The surface this binder covers is a patch of short helical stretches and loops, where methionines, prolines, threonines and a phenylalanine lie between exposed arginines. It belongs to a PTS EIIB type-3 domain-containing protein from Marinithermofilum abyssi. Every structure and binding effect here comes from computation, with nothing measured.

Target: MERGNRFTAMDRPIRAAILCTMGTTSRCLAEKIQTAAGAHGIPLQISAASVAEFEEIAPELDVLLLEPQVRHHQKSFAKTAALYGLPLAVVEPRAFATMNGDRVLQQMLDLLKRDA

Starting binder, 81 residues: MDFEDFILDYSYFIDDILEFFENGLFRFDREDLENIRKIRKEFLKEFIKINPGSISDEEIESFKKVDKKFTEVIDKIERRL

A model of the two together, with the target as the first chain:
Amino acid sequence: MERGNRFTAMDRPIRAAILCTMGTTSRCLAEKIQTAAGAHGIPLQISAASVAEFEEIAPELDVLLLEPQVRHHQKSFAKTAALYGLPLAVVEPRAFATMNGDRVLQQMLDLLKRDA
Amino acid sequence: MDFEDFILDYSYFIDDILEFFENGLFRFDREDLENIRKIRKEFLKEFIKINPGSISDEEIESFKKVDKKFTEVIDKIERRL
């Protein structure tokens, strides 16, 4: 259990954000992801933020997600994210359409593991 | 949040689902549709919370108009199952 769940042994929570244009769907999804993380014993701080906040929050994040609706920003944001070593991806369309917090959490964890 | 922000978010979400369906980004199944119906109920709960006890006729009509589009999108998906 201890070795197979290194994320639960972290000293601080994973810091994540979902970027959006508005806030309702991203706040709903963030809550679902937070619930999934709690169920797996993974310390997580996740919030919804607008695309306008990206430059301010990027230095403080471990992982970044984009709603599918703002995916046209992905190329631009990836340049800045690379400067901070910040993995980013667009939320999978099915997971977004169904607000599947467990699936998005797994997507986030896979991103974090790629640089391990 | 106020009603104007809420109704735009709801409309955008419905448009996204329609786009995913029409462009075939993935194949919807019955479980997906059941979860989408649950999310629609959550939007209704959020609508009621905005102005508890004082929802205007204009807000009700705006919500119904957008929500009718969700019914149409759900029906489109269901016919394809």

The binder's first helix lays Phe13 and Phe20 against target Phe96 and Ala97. Its second helix reaches target Thr24, Thr98 and Met99, and the connecting loop meets target Pro93 and Arg94. This design is the first baseline, and each variant is built on the baseline of the moment.

Carrying L8V+Y12F+F13L, the binder is predicted to attach less firmly, so the baseline stays. Binder Leu8 only grazes target Met22, and Tyr12 rests on target Met22 and Gln69. Binder Phe13 spans target Thr25, Phe96, Ala97 and Met99. A leucine may fill that space poorly, but the variant has no reliable pose to check.

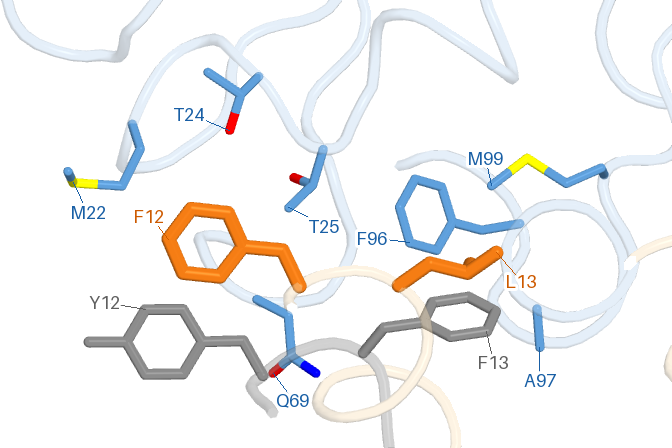
F13L and Y12F near target Met22, Gln69, Phe96 and Met99, with old side chains gray, new ones orange and target residues blue. Only one of the repeated predictions is pictured each time, with dashes for its possible hydrogen bonds; the description keeps to bonds found in a majority of the models.

For F6Y+D9G+F20Y+F43Y, computed affinity falls below the baseline. Glycine removes the side chain with which binder Asp9 hydrogen-bonds to target Gly23 and Thr24, and it tends to weaken helices. The tyrosines add hydroxyls to rings that touch the target, including binder Phe20 beside target Pro68 and Pro93. Any of these could matter, and the binder cannot be placed with confidence.

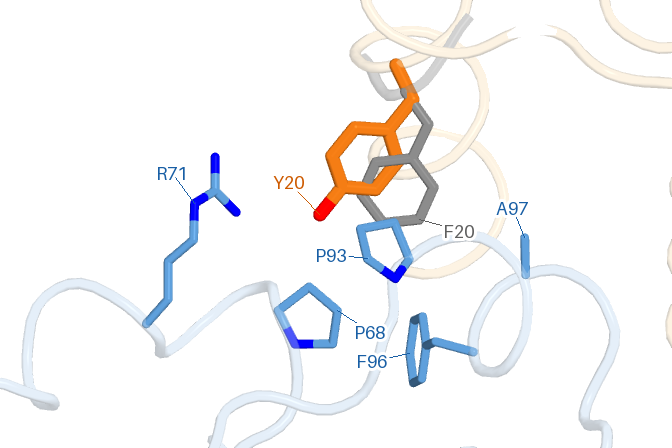
F20Y laid onto the baseline pose, near target Pro68, Pro93 and Phe96.

Following F28W+E46D, modelled binding is reduced. Binder Phe28, in the loop, just brushes target Arg94, while Glu46 in the second helix has no lasting contact. The variant's pose is uncertain, and such marginal contacts do not explain the loss.

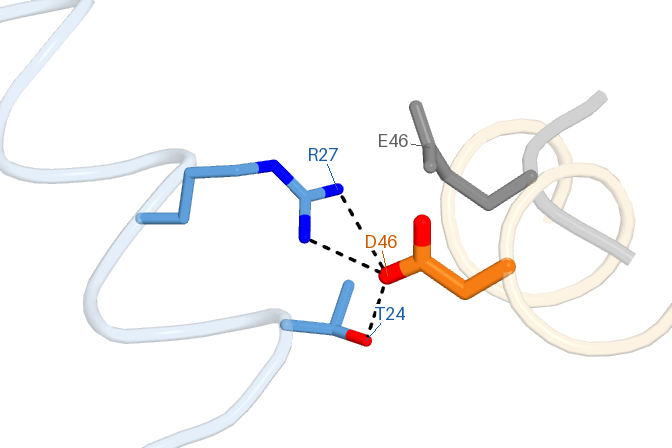
E46D near target Thr24 and Arg27.

With M1Q+Y12F+F20W+R27L, the binder is expected to hold more firmly, and this becomes the baseline. Binder Trp20 covers the same target Pro68, Pro93, Phe96 and Ala97 as its predecessor, plausibly with more nonpolar area. Binder Leu27 keeps the backbone hydrogen bond to target Arg94 while removing a positive charge near it. Binder Gln1 lets go of target Thr24, Phe12 keeps target Gln69 but leaves Met22, and binder Glu19 loses its salt bridge to target Arg71. No single replacement can be credited.

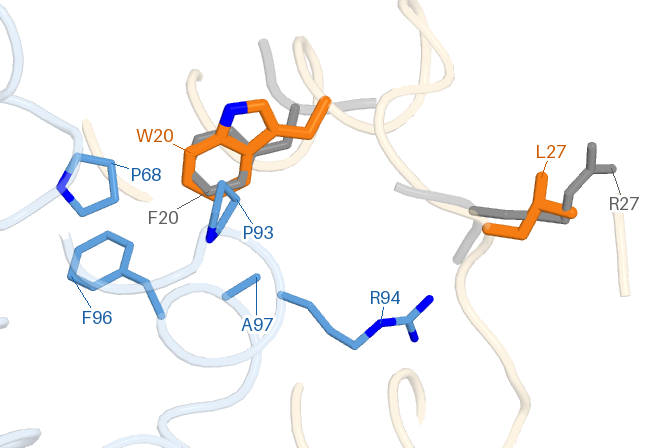
F20W and R27L beside target Pro68, Pro93, Arg94 and Phe96.

Variant E46D raises predicted affinity above the baseline and is carried forward. Where binder Glu46 merely skims target Thr24, Asp46 packs against it, hydrogen-bonds to it and forms a salt bridge with target Arg27. Binder Glu42 also pairs with that arginine, and Asp29 with target Arg94, though binder Asp9 loosens its hold. The shorter acid seems to place its carboxylate better. Its earlier showing alongside F28W suggests that the benefit depends on context.

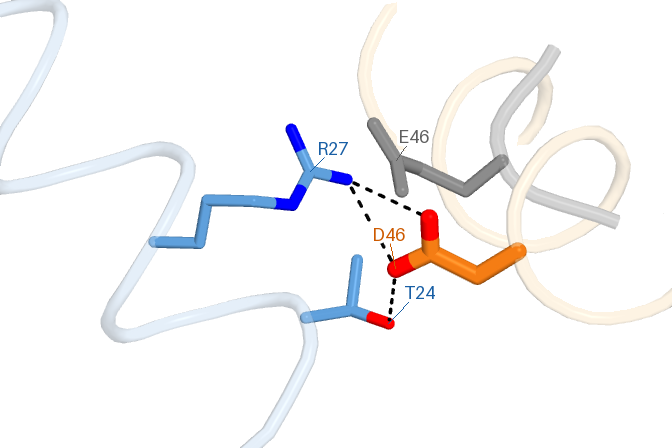
E46D beside target Thr24 and Arg27.

After W20V+G24S+F47L, computed binding is greatly reduced, and no dependable pose emerges. Valine removes the broad ring that binder Trp20 sets against the target's prolines and Phe96. Binder Gly24 and Phe47 have no persistent target contacts, so any effect there may act through the binder's own fold.

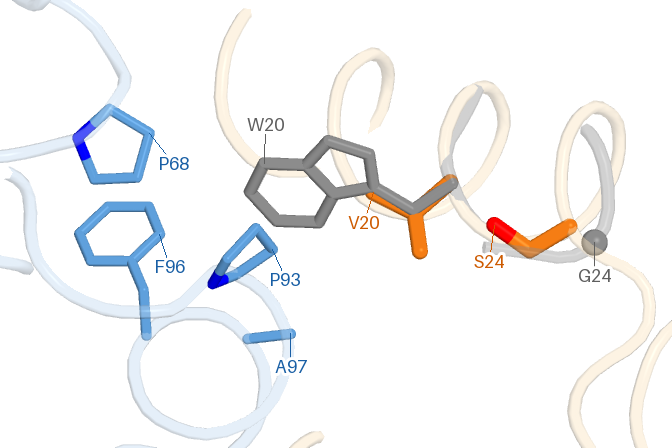
W20V and G24S laid onto the baseline pose, near target Pro68, Pro93 and Phe96.

Carrying I39K+E42S+D46Q, the binder is predicted to attach far less firmly. Both acids facing target Arg27 disappear, and lysine replaces binder Ile39, which sits against target Thr98 and Met99. The new pose is unresolved, but losing salt bridges while putting charge on a nonpolar contact is a likely cause.

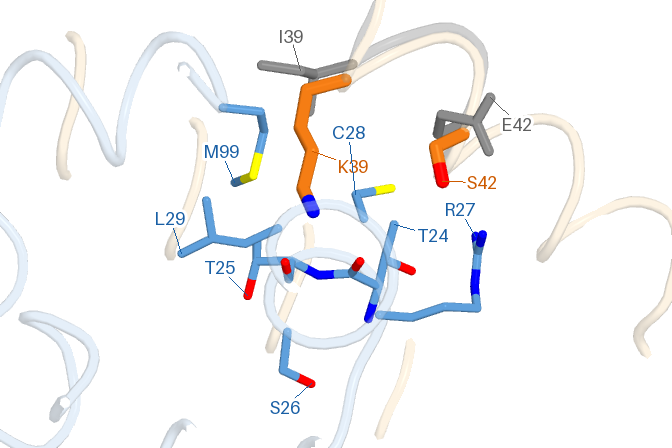
I39K and E42S laid onto the baseline pose, near target Arg27, Cys28 and Met99.

For D9Y+W20M+D32W, expected affinity drops far below the baseline. Tyrosine may crowd the target loop around Thr21 and Gly23, which binder Asp9 lightly touches. Methionine gives up the ring at binder position 20, and tryptophan cannot keep binder Asp32's salt bridge to target Arg94. With no trustworthy placement, these remain guesses.

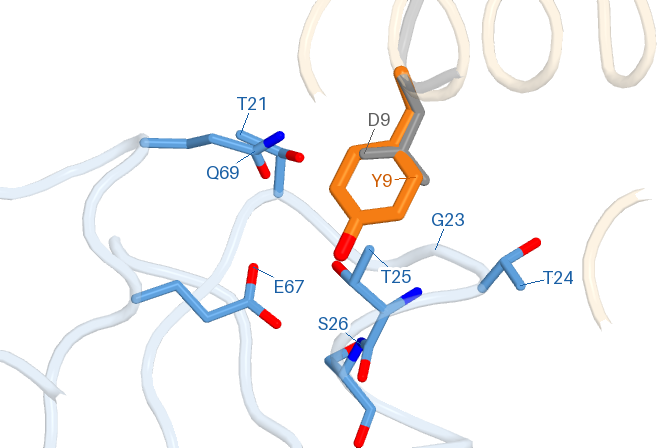
D9Y laid onto the baseline pose, near target Thr21, Gly23 and Gln69.

Following W20V alone, modelled binding is reduced. Binder Val20 reaches target Arg94 and Ala97 but misses Pro68, Pro93 and Phe96. Binder Leu25 and Phe26 also leave target Pro93. New contacts elsewhere, such as binder Ile17 on target Ala97, apparently fail to compensate in this background.

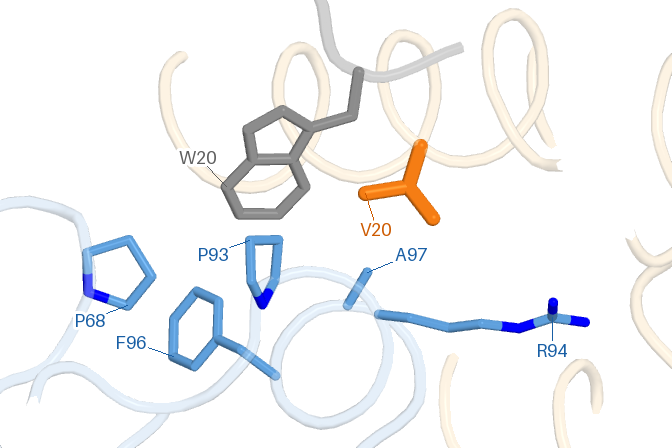
W20V among target Pro68, Pro93, Arg94, Phe96 and Ala97.

With K38E, the binder is expected to attach about as firmly as before, and the baseline is kept. Neither lysine nor glutamate at this second-helix position settles against the target, which probably explains why reversing the charge does so little.

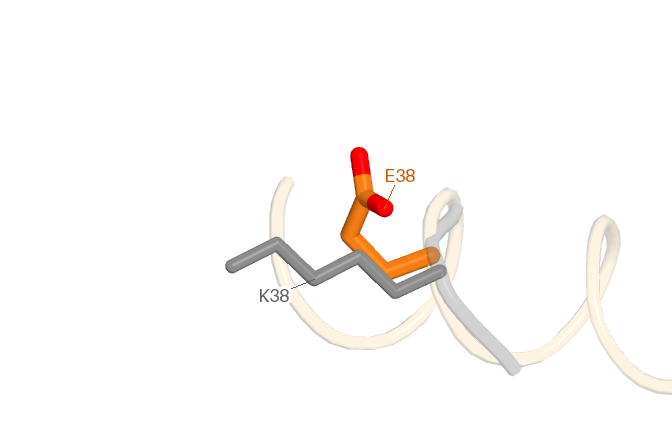
K38E, with no target residue close enough to draw.

Variant D9S+G24S has much lower predicted affinity than the baseline. Binder Asp9 makes only glancing contact with target Thr21, Gly23 and Gln69, and binder Gly24 has no stable partner. The variant cannot be docked convincingly, and the old contacts do not account for so large a loss.

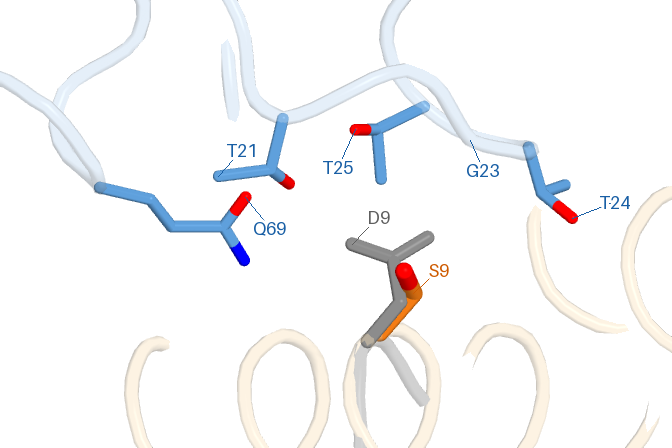
D9S laid onto the baseline pose, near target Thr21, Gly23 and Gln69.

After D16A, computed binding is sharply reduced, with no credible pose. Binder Asp16, in the first helix, hardly reaches target Gln69, and alanine normally suits a helix. A polar group may be useful here, but the contacts offer no explanation.

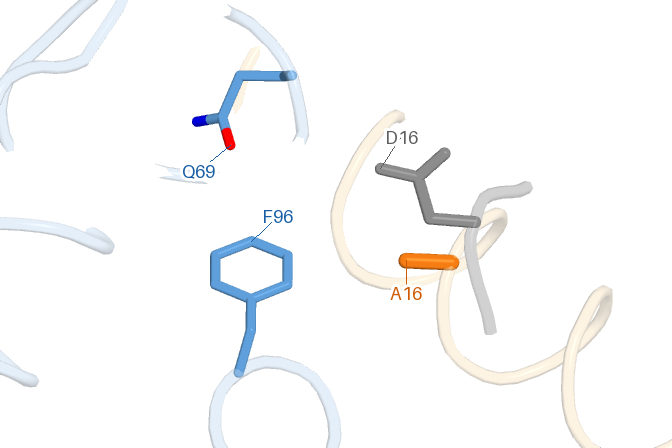
D16A near target Gln69 and Phe96.

Carrying L27R+D32N, the binder is predicted to attach much less firmly. Asparagine removes the charge behind binder Asp32's salt bridge to target Arg94. Arginine returns positive charge to binder position 27, whose backbone bonds to that same residue. Together they may make the region less welcoming to Arg94, although the resulting pose is unclear.

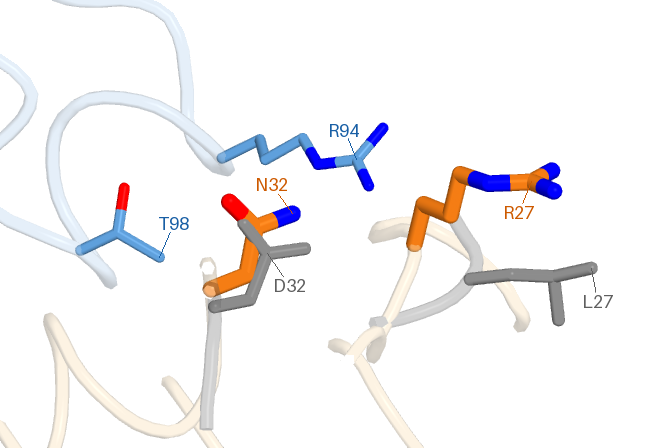
D32N and L27R laid onto the baseline pose, near target Arg94 and Thr98.

For D5M+W20V+I39V, modelled affinity rises, making this the new baseline. Binder Met5 packs against target Met22, where Asp5 had no regular contact, and binder Asp9 gains a hydrogen bond to that methionine's backbone. Binder Val39 keeps target Met99 and trades Thr98 for Cys28. Binder Val20 again touches target Arg94 and Ala97, and the binder's loop leaves target Pro93 as the pose shifts. Since W20V alone was unfavorable, one or both of its companions presumably make this arrangement worthwhile.

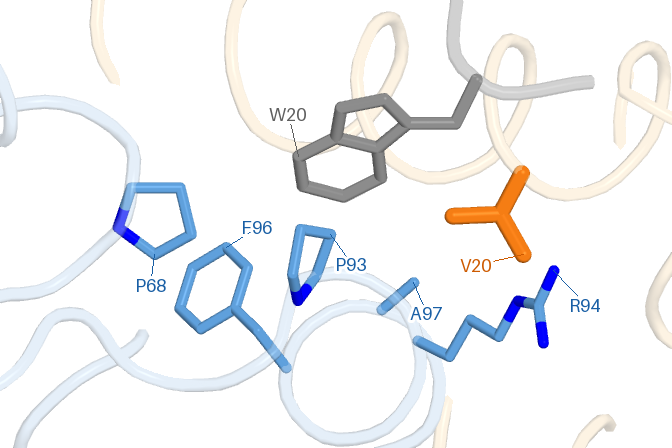
W20V near target Pro68, Pro93, Arg94, Phe96 and Ala97.

Following F12W+E42D, predicted binding is reduced. Binder Trp12 rests on target Gln69 just as Phe12 does. Binder Asp42, apparently too short, loses the salt bridge to target Arg27 and only grazes Cys28. Binder Asp9 also loses its bond to target Met22 and ends up near the like charge of target Glu67.

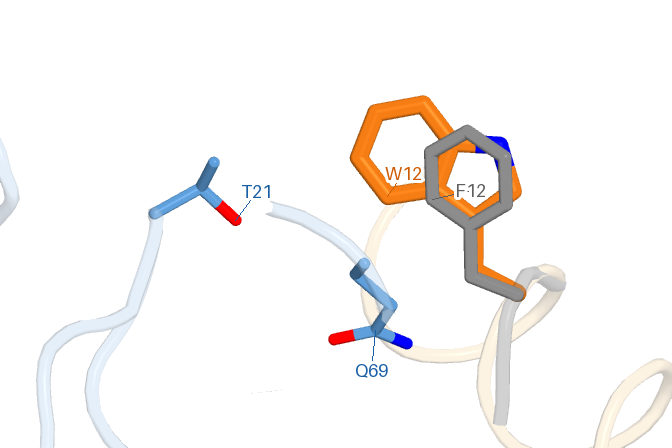
F12W beside target Thr21 and Gln69.

With F12W+F13L+F26H+D46T, the binder is expected to hold far less firmly. Leucine shrinks binder Phe13, histidine makes the binder's Phe26 contact with target Arg94 and Thr98 more polar, and threonine removes binder Asp46's charge opposite target Arg27. No clear pose emerges to tell these effects apart.

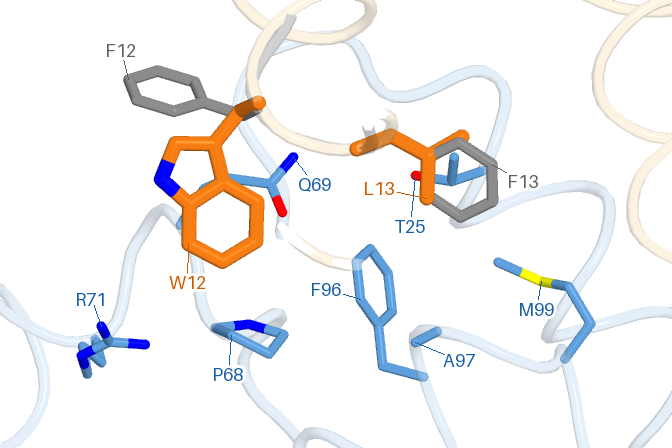
F13L and F12W near target Thr25, Gln69, Phe96 and Met99.

Variant D16S+G24S increases computed affinity and takes over as the baseline. Binder Ser16 lies against target Phe96, as Asp16 did, while binder Ser24 just brushes target Arg94. Binder Met5 gains target Thr21 and Phe13 regains target Ala97, though Asp9 loses a hydrogen bond to target Thr21 and Val20 leaves target Ala97. A small, neutral polar group may suit the neighboring ring better than a carboxylate. Neither replacement is isolated, however, and G24S also appeared in variants that fared badly.

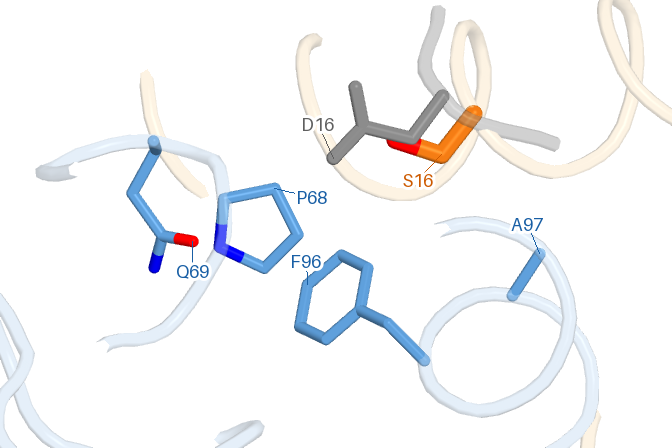
D16S near target Pro68, Gln69, Phe96 and Ala97.

After D2I+F12K+F13S+E42K, modelled binding is greatly reduced, and the binder's position is uncertain. Binder Asp2's contact with target Met22 is altered, and both phenylalanines resting on target Phe96 are removed. Lysine at binder position 42 would also face target Arg27, probably turning attraction into repulsion.

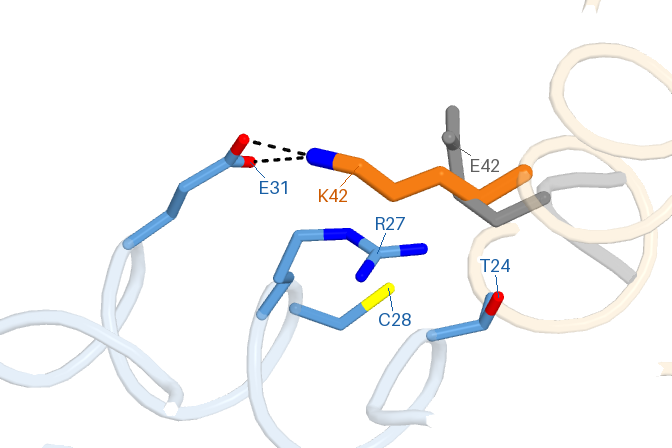
E42K near target Thr24, Arg27, Cys28 and Glu31.

Carrying F28W, the binder is predicted to attach about equally firmly, so the baseline stands. Either ring at this loop position leans on target Thr98, and the larger one finds no new partner. Binder Asp46 loses its packing against target Thr24, with little apparent cost.

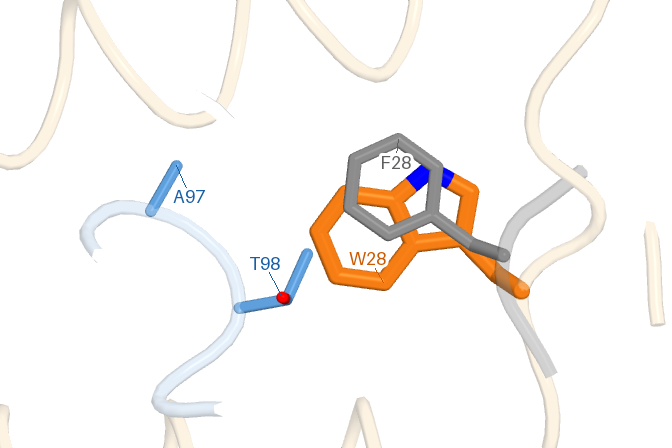
F28W beside target Ala97 and Thr98.

The best design overall carries M1Q+D5M+Y12F+D16S+F20V+G24S+R27L+I39V+E46D. It has a confidently modelled interface and is predicted to bind far better than the starting design.

Final binder: QDFEMFILDYSFFIDSILEVFENSLFLFDREDLENIRKVRKEFLKDFIKINPGSISDEEIESFKKVDKKFTEVIDKIERRL

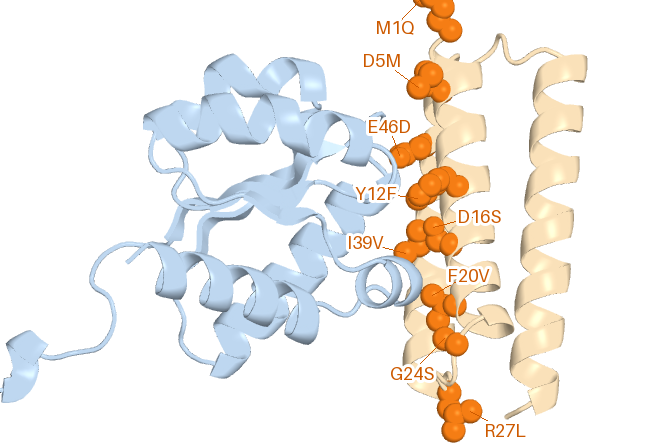
The whole final complex, with the target pale blue, the binder pale orange and side chains that differ from the start as orange spheres.

For this target, the predictions favor a nonpolar center with acids at the edge. Binder Phe12 and Phe13 cover the area around target Phe96, with Phe13 and Val39 reaching target Met99. Binder Phe26 and Phe28 rest on target Thr98, and Phe43 on target Thr24 and Thr25. Binder Met5 and Asp9 meet target Met22 through packing and a backbone hydrogen bond, respectively.

Opposite target Arg27, the favored pair is glutamate at binder position 42 and aspartate at 46, the latter also bonding to target Thr24. Position 16 does well as aspartate or, alongside Ser24, as serine. Position 20 favors a large ring in the earlier pose, but accepts valine together with Met5 and Val39.

The predictions argue against alanine at binder position 16. They also disfavor shrinking Phe13, replacing Asp9 or Asp32, putting lysine at 39 and removing the acids facing target Arg27, although those changes were only tried in combinations. Reversing the charge at binder position 38 or enlarging the ring at 28 offers no predicted gain.